Side-chain substitutions in a minibinder against a Rhodobacterales cupin domain-containing protein

The target, a cupin domain-containing protein from Rhodobacterales, had the sequence MKFIKSGQAPRDPATGDLYVMGDIGAALLAGAPDTGQLDIYMVDFAAGARNRVHVHKNDQVLIGASGRGIVADATGERVMEPGDVAVIPAGHPHWHGATADSAFSHIAISTPGDEITIVDGDDRGAWGALPEGSDT

The starting design, an 83-residue minibinder, had the sequence SALALLSPEALKTFQENAAFIRRKIIHMGIEPESFDEVAEIFRLLSEGGDEGLAEVKARYADQLSDERIDRLAEFAKRPTPPF

In silico complex, binder last:
């Protein structure tokens, strides 16, 4: 058994095209070599920070840890608080981040071999061109 | 330097993920002295094929098992952002 206190895990700033909308960082909580099946991070967002609309190759689970955040898809935005859970299926376009007035942190759980694709939208919003009548 | 030896695709990947790549290397048990060393480990594992893998294993044999370096190589080929 390996026991990890989240407050002791080092934080790194998140850089790259996905993280250009505010101050975002993460601390590695679990992964290889300690587990071959799970990748787990504590993710933090400064107030108003968010990631871009993207898809994962693998399923992802988010669990609210502190403050107040937003998880959004084509059907709308949802406020996320400590203990709330978002299950994001592989291939599902979404974004998440902090509310404008609160910092936010969440646990992110995924599996090894994931890949992220940023879904560039047009001027119609964050979701790009969805098929007419498509709704989930 | 090691950055100059990366392919254009690998250089972009490294620049976007450098802190997470460094963190994973440290988590495996290597203590790099510079980002140039981080970039060299990444280059050898992501673009160096069997020869690159063998070089990292030889260089860090007193710090890491071959099994841990194999797992680091799998990560280096696809350094996924954590979220």
């Amino acid at each position: 058994m390996k026991f990890i206190k989240s407050g002791q895990a080092p934080r790194d700033p998140a850089t790259g095209d996905l993280y250009v909308m505010g101050d975002i960082g993460a601390a590695l909580l679990a992964g290889a070599p300690d587990t071959g099946q799970l990748d787990i991070y504590m993710v933090d967002f400064a107030a108003g920070a968010r990631n871009r609309v993207h898809v994962h190759k693998n399923d992802q689970v988010l669990i609210g840890a502190s403050g107040r955040g937003i998880v959004a898809d084509a059907t709308g935005e949802r406020v996320m608080e400590p203990g709330d859970v978002a299950v994001i299926p592989a291939g599902h376009p979404h974004w998440h981040g902090a509310t404008a007035d609160s910092a936010f942190s969440h646990i992110a759980i995924s599996t090894p071999g994931d890949e992220i694709t940023i879904v560039d939208g047009d001027d119609r919003g964050a979701w790009g061109a969805l098929p007419e009548g498509s709704d989930t | 330097s090691a950055l100059a030896l990366l392919s254009p695709e690998a250089l972009k990947t490294f620049q976007e993920n450098a802190a997470f790549i460094r963190r994973k290397i440290i988590h495996m048990g290597i203590e790099p002295e510079s980002f140039d060393e981080v970039a060299e480990i990444f280059r050898l594992l992501s673009e160096g094929g069997d020869e690159g893998l063998a070089e990292v294993k030889a260089r860090y044999a007193d710090q890491l098992s071959d099994e841990r370096i194999d797992r680091l190589a799998e990560f280096a080929k696809r350094p996924t952002p954590p979220f």

The site combined strand and loop residues of the target. Helix 1 of the binder lay against the loop from Pro10 to Asp17 and the strand residues Ala26 and Leu28, while helix 4 met the target's Ala32 and Pro33. The binder's C-terminal loop reached target residues Tyr19, Tyr41, Val43, Glu115 and Ile116. All structures and binding outcomes described here came from computational prediction, and none was measured. Each design was compared with the best obtained up to that point, termed the reference, which was initially the starting design.

Variant A19D was predicted to behave as a severely compromised binder. Ala19, in helix 1, had packed against the target's Asp12, and after the substitution no reliable bound arrangement was obtained. A carboxylate placed beside another carboxylate was probably unfavorable where a small, neutral methyl group had fitted.

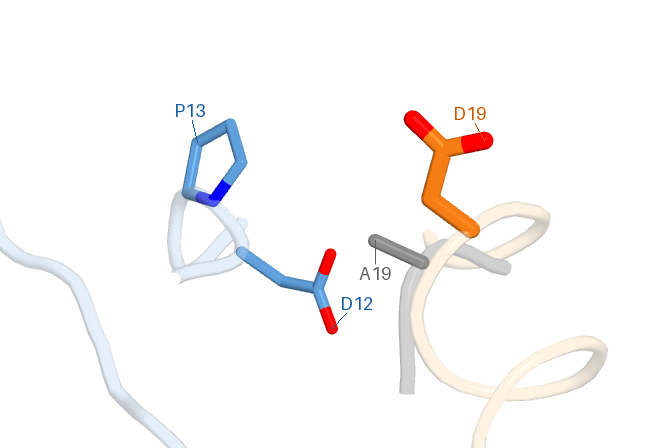
The A19D substitution beside target residues Asp12 and Pro13, with the old side chain in gray, the new one in orange and the target's residues in blue. Here and below, any dashes link polar atoms that lie close in one sampled model; the text goes by what most predictions agree on, which may be fewer bonds.

After K24Q, the predicted affinity for the target was much lower. Lys24, also in helix 1, had only grazed the target's Leu28 and Gly31, yet the glutamine variant could not be placed with confidence. Such light contacts did not explain the loss, although they left open a role for the positive charge.

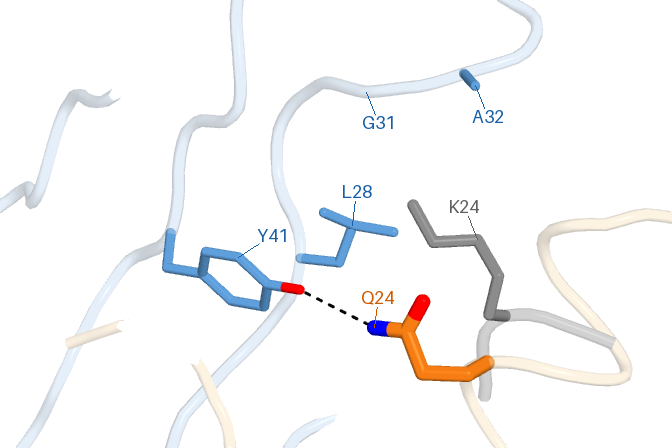
The K24Q substitution with target residues Leu28, Gly31, Ala32 and Tyr41.

When R68F was introduced into the reference, modelled binding was essentially unchanged. Arg68, in helix 4, had rested on the target's Pro33, and the phenylalanine covered both Pro33 and Ala32. Either an arginine's aliphatic stem or an aromatic ring could apparently serve this nonpolar patch. New contacts from the binder's tail to target residues Asp114 and Asn51 brought no net advantage, and Arg68 was retained.

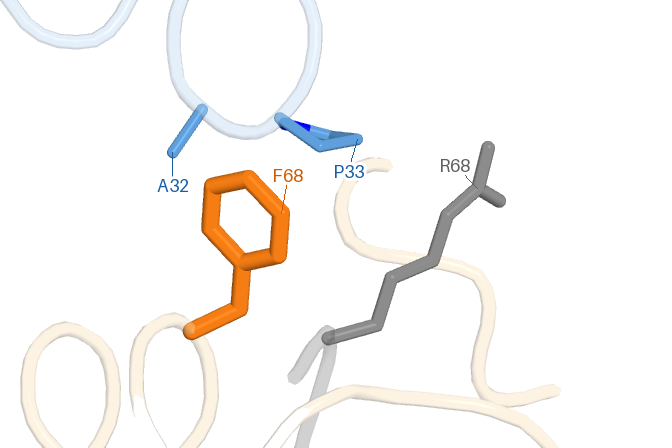
The R68F substitution with target residues Ala32 and Pro33.

According to the structural model, K24I greatly decreased binding. The slight contacts of Lys24 with the target's Leu28 and Gly31 gave way to a complex of uncertain geometry. Since neither a polar amide nor a branched hydrocarbon could replace lysine, charge or reach seemed to matter at this position.

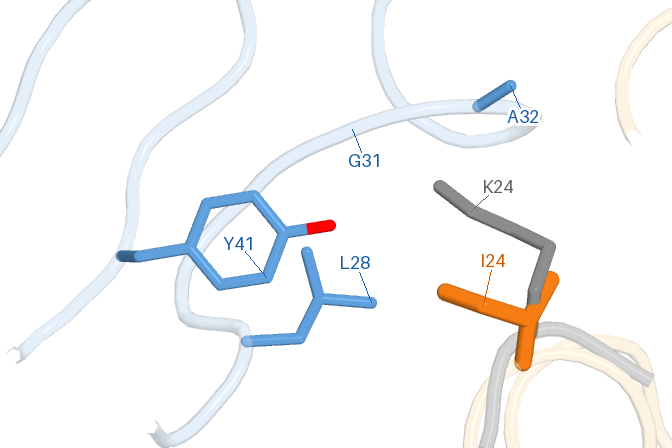
The K24I substitution with target residues Leu28, Gly31, Ala32 and Tyr41.

Given K12A, the model expected sharply diminished binding. Lys12, in helix 1, had lain just within reach of the target's Asp17, and the alanine variant yielded no dependable complex. Removing a positive charge near this acidic loop may have cost more than the marginal contact suggested.

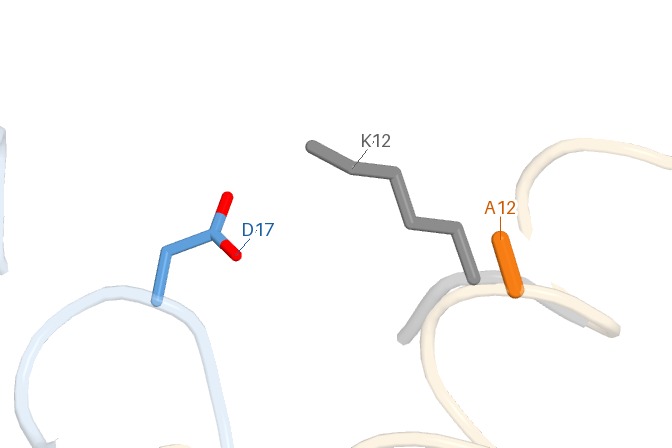
The K12A substitution with target residue Asp17.

The binder was altered by E16D, and its predicted grip on the target was tightened. Glu16, in helix 1, had formed a backbone hydrogen bond to the target's Thr15 and packed on Gly16, close to the like charge of Asp17. Aspartate preserved this arrangement and added a hydrogen bond between its own backbone and that of Gly16. As the charge was unchanged, the shorter side chain may have let the helix settle better against the loop. The binder's Phe20 also gained contact with the target's Asp12, while its Met28 and Pro81 lost contact with Pro33 and Tyr19, respectively. This design became the reference.

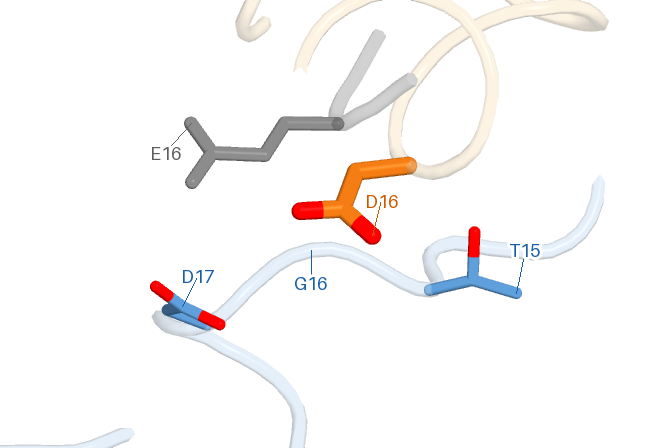
The E16D substitution with target residues Thr15, Gly16 and Asp17.

Variant A19D, made on the E16D background, was predicted to behave as a far poorer binder. The packing of Ala19 on the target's Asp12 was again replaced by an unreliable complex, consistent with repulsion between the aspartates.

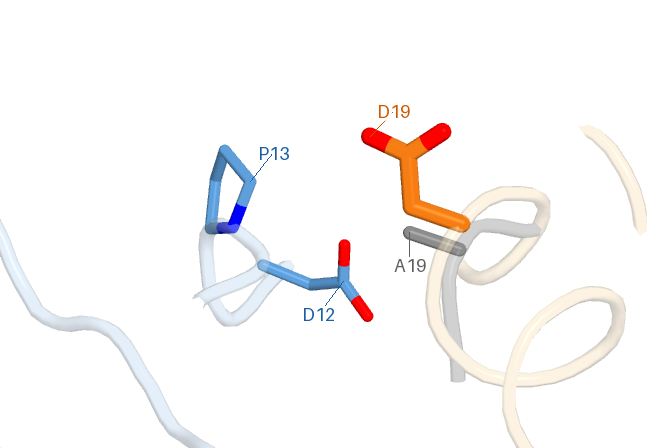
The A19D substitution with target residues Asp12 and Pro13.

After R78H, the computed affinity was about the same. Arg78, in the binder's C-terminal loop, had packed against the target's Glu115 and formed a salt bridge with it. Histidine kept the packing and supplied a hydrogen bond instead, which suggested that a full positive charge was dispensable here. The substitution was not carried forward.

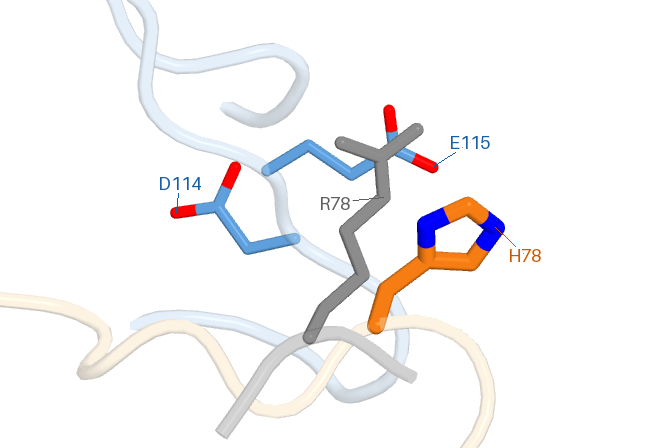
The R78H substitution with target residues Asp114 and Glu115.

When K12R was introduced into the reference, predicted binding was weakened. In this reference, Lys12 formed a salt bridge with the target's Asp17, whereas arginine made no persistent contact with the target. Together with the alanine result, this implied that the position needed a positive group presented with the particular geometry of lysine.

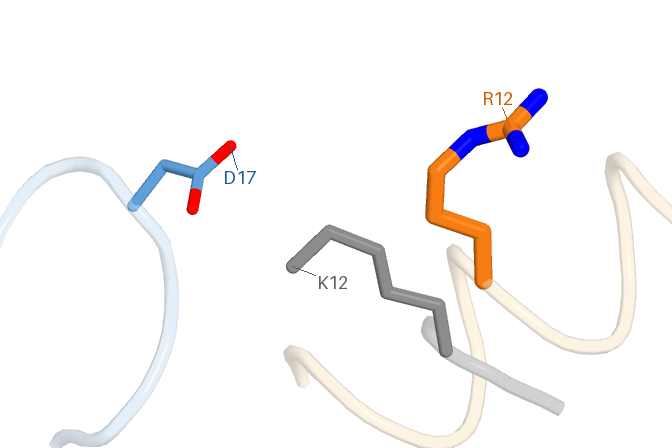
The K12R substitution with target residue Asp17.

According to the structural model, K24R increased binding. Lys24 had by this stage formed a salt bridge with the target's Asp39. Arginine kept that bridge, packed on Leu28 and hydrogen-bonded to Tyr41. Its longer side chain and broad guanidinium group could plausibly serve the acid and the phenol together, while glutamine and isoleucine had lacked the charge needed for the bridge. In helix 4, Arg71 also gained packing on the target's Ala32 and a hydrogen bond to the backbone of Gly36. E16D+K24R became the reference.

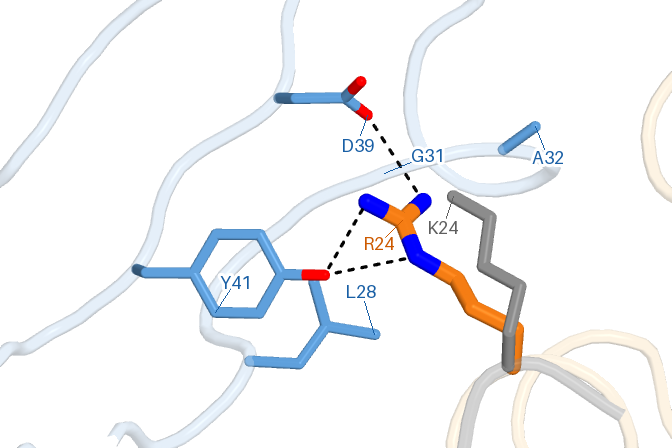
The K24R substitution with target residues Leu28, Gly31, Ala32, Asp39 and Tyr41.

Given R78H on this background, the model expected essentially unaltered binding. The salt bridge to the target's Glu115 was once more exchanged for a hydrogen bond, with packing preserved. Elsewhere, the binder's Phe20 gained contact with the target's Ala26 and Arg71 lost its bond to Gly36. The reference kept its arginine.

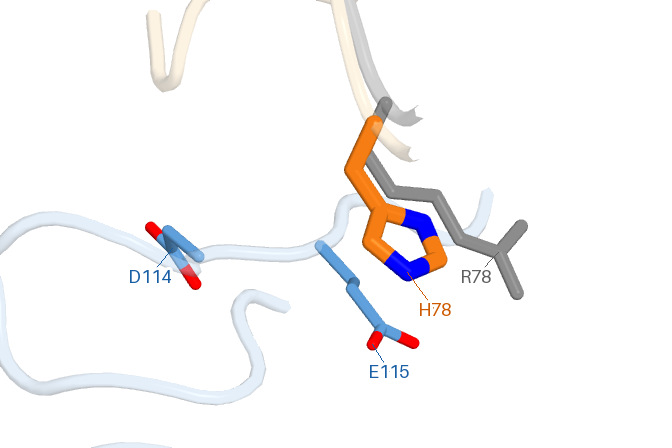
The R78H substitution with target residues Asp114 and Glu115.

The binder was altered by R23W, and its predicted grip was greatly loosened. Arg23, in helix 1, had packed against the target's Pro10, Asp12 and Leu28 and formed a salt bridge with Asp12. No credible complex emerged with tryptophan. The rigid indole could not supply the charge and may also have been too wide for a space that suited a flexible chain.

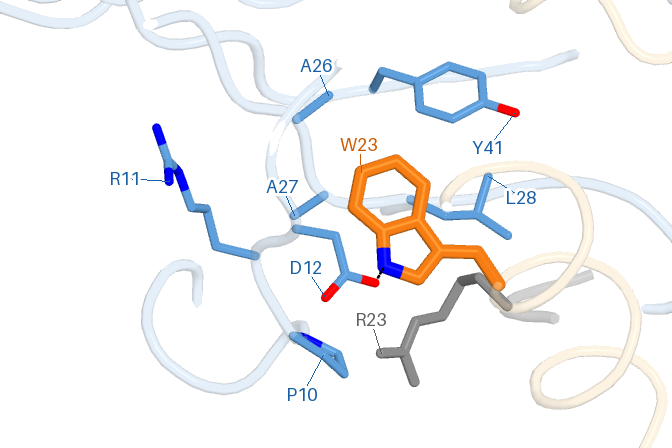
The R23W substitution with target residues Pro10, Arg11, Asp12, Ala26, Ala27, Leu28 and Tyr41.

Variant F20G behaved in the model as a much weaker binder. The ring of Phe20, in helix 1, had packed on the target's Asp12 and Ala14, and glycine maintained no contact. New polar contacts, including one from the binder's His27 to the target's Lys2, did not compensate, and Met28 and Arg78 lost their packing on the target. The missing ring probably left a gap, and glycine may also have destabilized the helix.

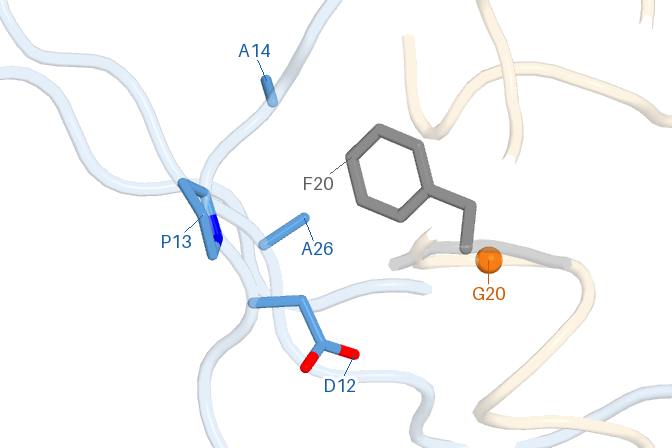
The F20G substitution with target residues Asp12, Pro13, Ala14 and Ala26.

After I30L, the predicted affinity was higher. Position 30 lay in a binder loop following helix 1, and neither isoleucine nor leucine made lasting contact with the target. The differences appeared mainly in the binder's tail. Thr80 gained packing and a hydrogen bond to the backbone of the target's Asp114, and Pro81 moved from Tyr41 to Ile116. Pro82 lost a backbone hydrogen bond to the target's Gln60, and Arg71 lost its bond to Gly36. These exchanges did not clearly explain the gain, which may have arisen indirectly through the binder's own packing. E16D+K24R+I30L became the reference.

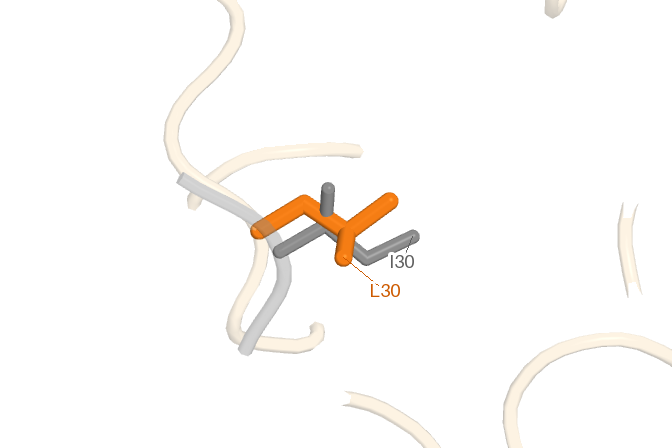
The I30L substitution, with no target residue close enough to be drawn.

When A19D was introduced into this reference, modelled binding was weakened, though less severely than on the earlier backgrounds. This time a complex was obtained, in which the binder's Asp19 packed against the target's Asp12 as alanine had, but brought the like charges close together. This supported the repulsion inferred earlier. The binder's Thr80 also lost its hold on the target's Asp114.

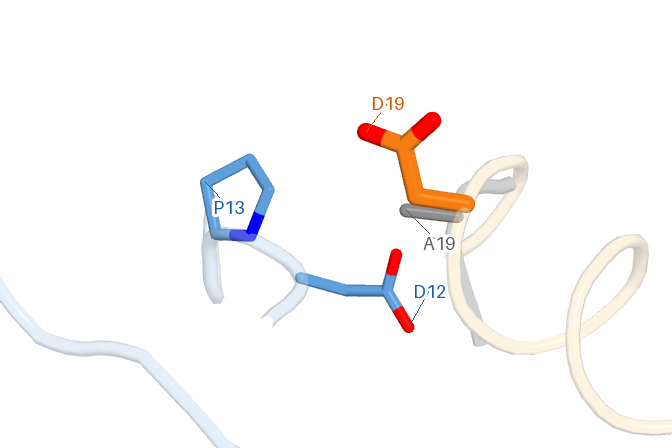
The A19D substitution with target residues Asp12 and Pro13.

According to the structural model, M28N decreased binding. Met28, in helix 1, had packed on the target's Ala32, whereas asparagine only brushed Ala32 and Pro33. A short, polar amide was presumably a poor substitute for a long, nonpolar side chain on this patch.

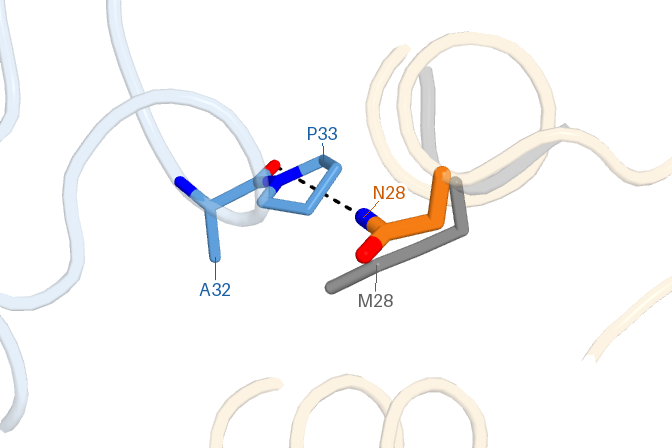
The M28N substitution with target residues Ala32 and Pro33.

Given R78H in the triple variant, the model expected binding comparable to that of the reference. Histidine again packed on the target's Glu115 and hydrogen-bonded to it in place of the salt bridge. The binder's tail traded contacts with target residues Asp114 and Ile116 for others with Tyr41, Gln60 and Ser110. A similar shift had accompanied the weaker A19D variant, so the tail's arrangement alone seemed a poor guide to outcome. Arg78 was retained.

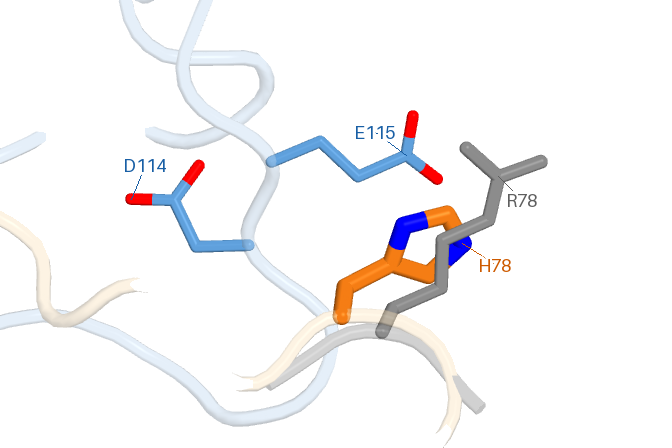
The R78H substitution with target residues Asp114 and Glu115.

The binder was altered by F20Y, and its predicted grip was loosened. Phe20 had packed on the target's Asp12, Ala14 and Ala26, whereas tyrosine left these residues and lay against Tyr41. The binder's Arg24 also lost its packing on the target's Leu28, and Thr80 its contacts with Asp114. The added hydroxyl apparently did not fit the original niche. Taken with F20G, this suggested that the site required a ring's bulk but tolerated little beyond it.

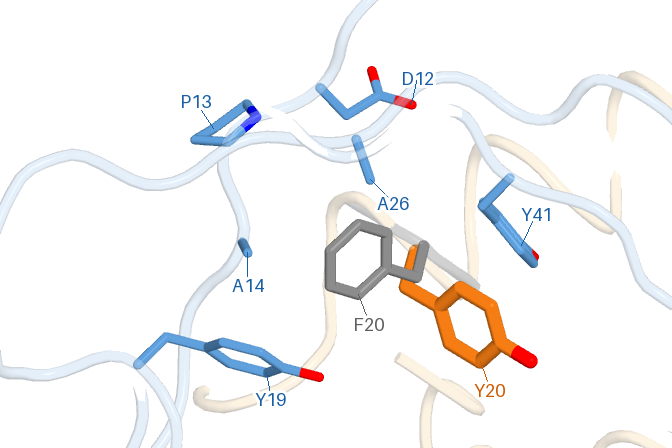
The F20Y substitution with target residues Asp12, Pro13, Ala14, Tyr19, Ala26 and Tyr41.

The best design overall was E16D+K24R+I30L, which was predicted to bind far better than the starting design and had a confidently modelled interface. Its sequence was SALALLSPEALKTFQDNAAFIRRRIIHMGLEPESFDEVAEIFRLLSEGGDEGLAEVKARYADQLSDERIDRLAEFAKRPTPPF

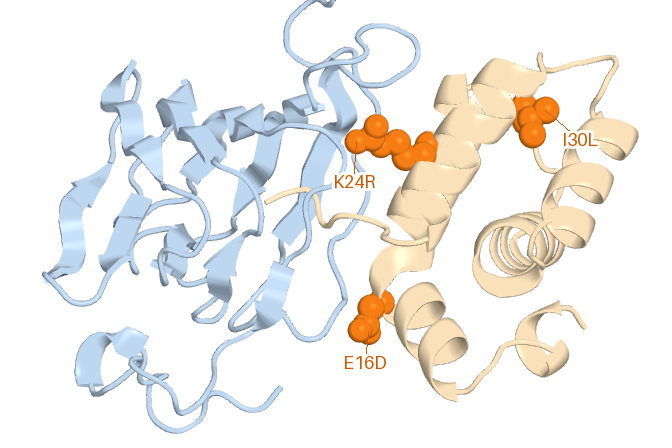
The whole final complex, with the target in pale blue, the binder in pale orange and the side chains that differ from the starting design as orange spheres.

Overall, the predictions favored a helix 1 that met the target's acidic residues with well-fitted positive side chains: Lys12 for Asp17, Arg23 for Asp12, and Arg24 for Asp39 and the neighboring Tyr41. Between these they favored the short Asp16 against the target's Gly16, the small, neutral Ala19 against Asp12, and Phe20 over Ala14 and Ala26. The nonpolar Met28 suited the target's Ala32, and leucine was preferred at binder position 30, away from the interface. Position 68 accepted arginine or phenylalanine, and position 78 arginine or histidine. The binder's tail added packing, notably from Phe83 against target residues Tyr19, Ile24, Val43, Phe45, Asn51 and His96, although substitutions at positions 80 to 83 were not tested. The predictions disfavored an acid at binder position 19, loss of charge at 12, 23 or 24, arginine at 12, a short polar residue at 28, and either removal or hydroxylation of the ring at 20.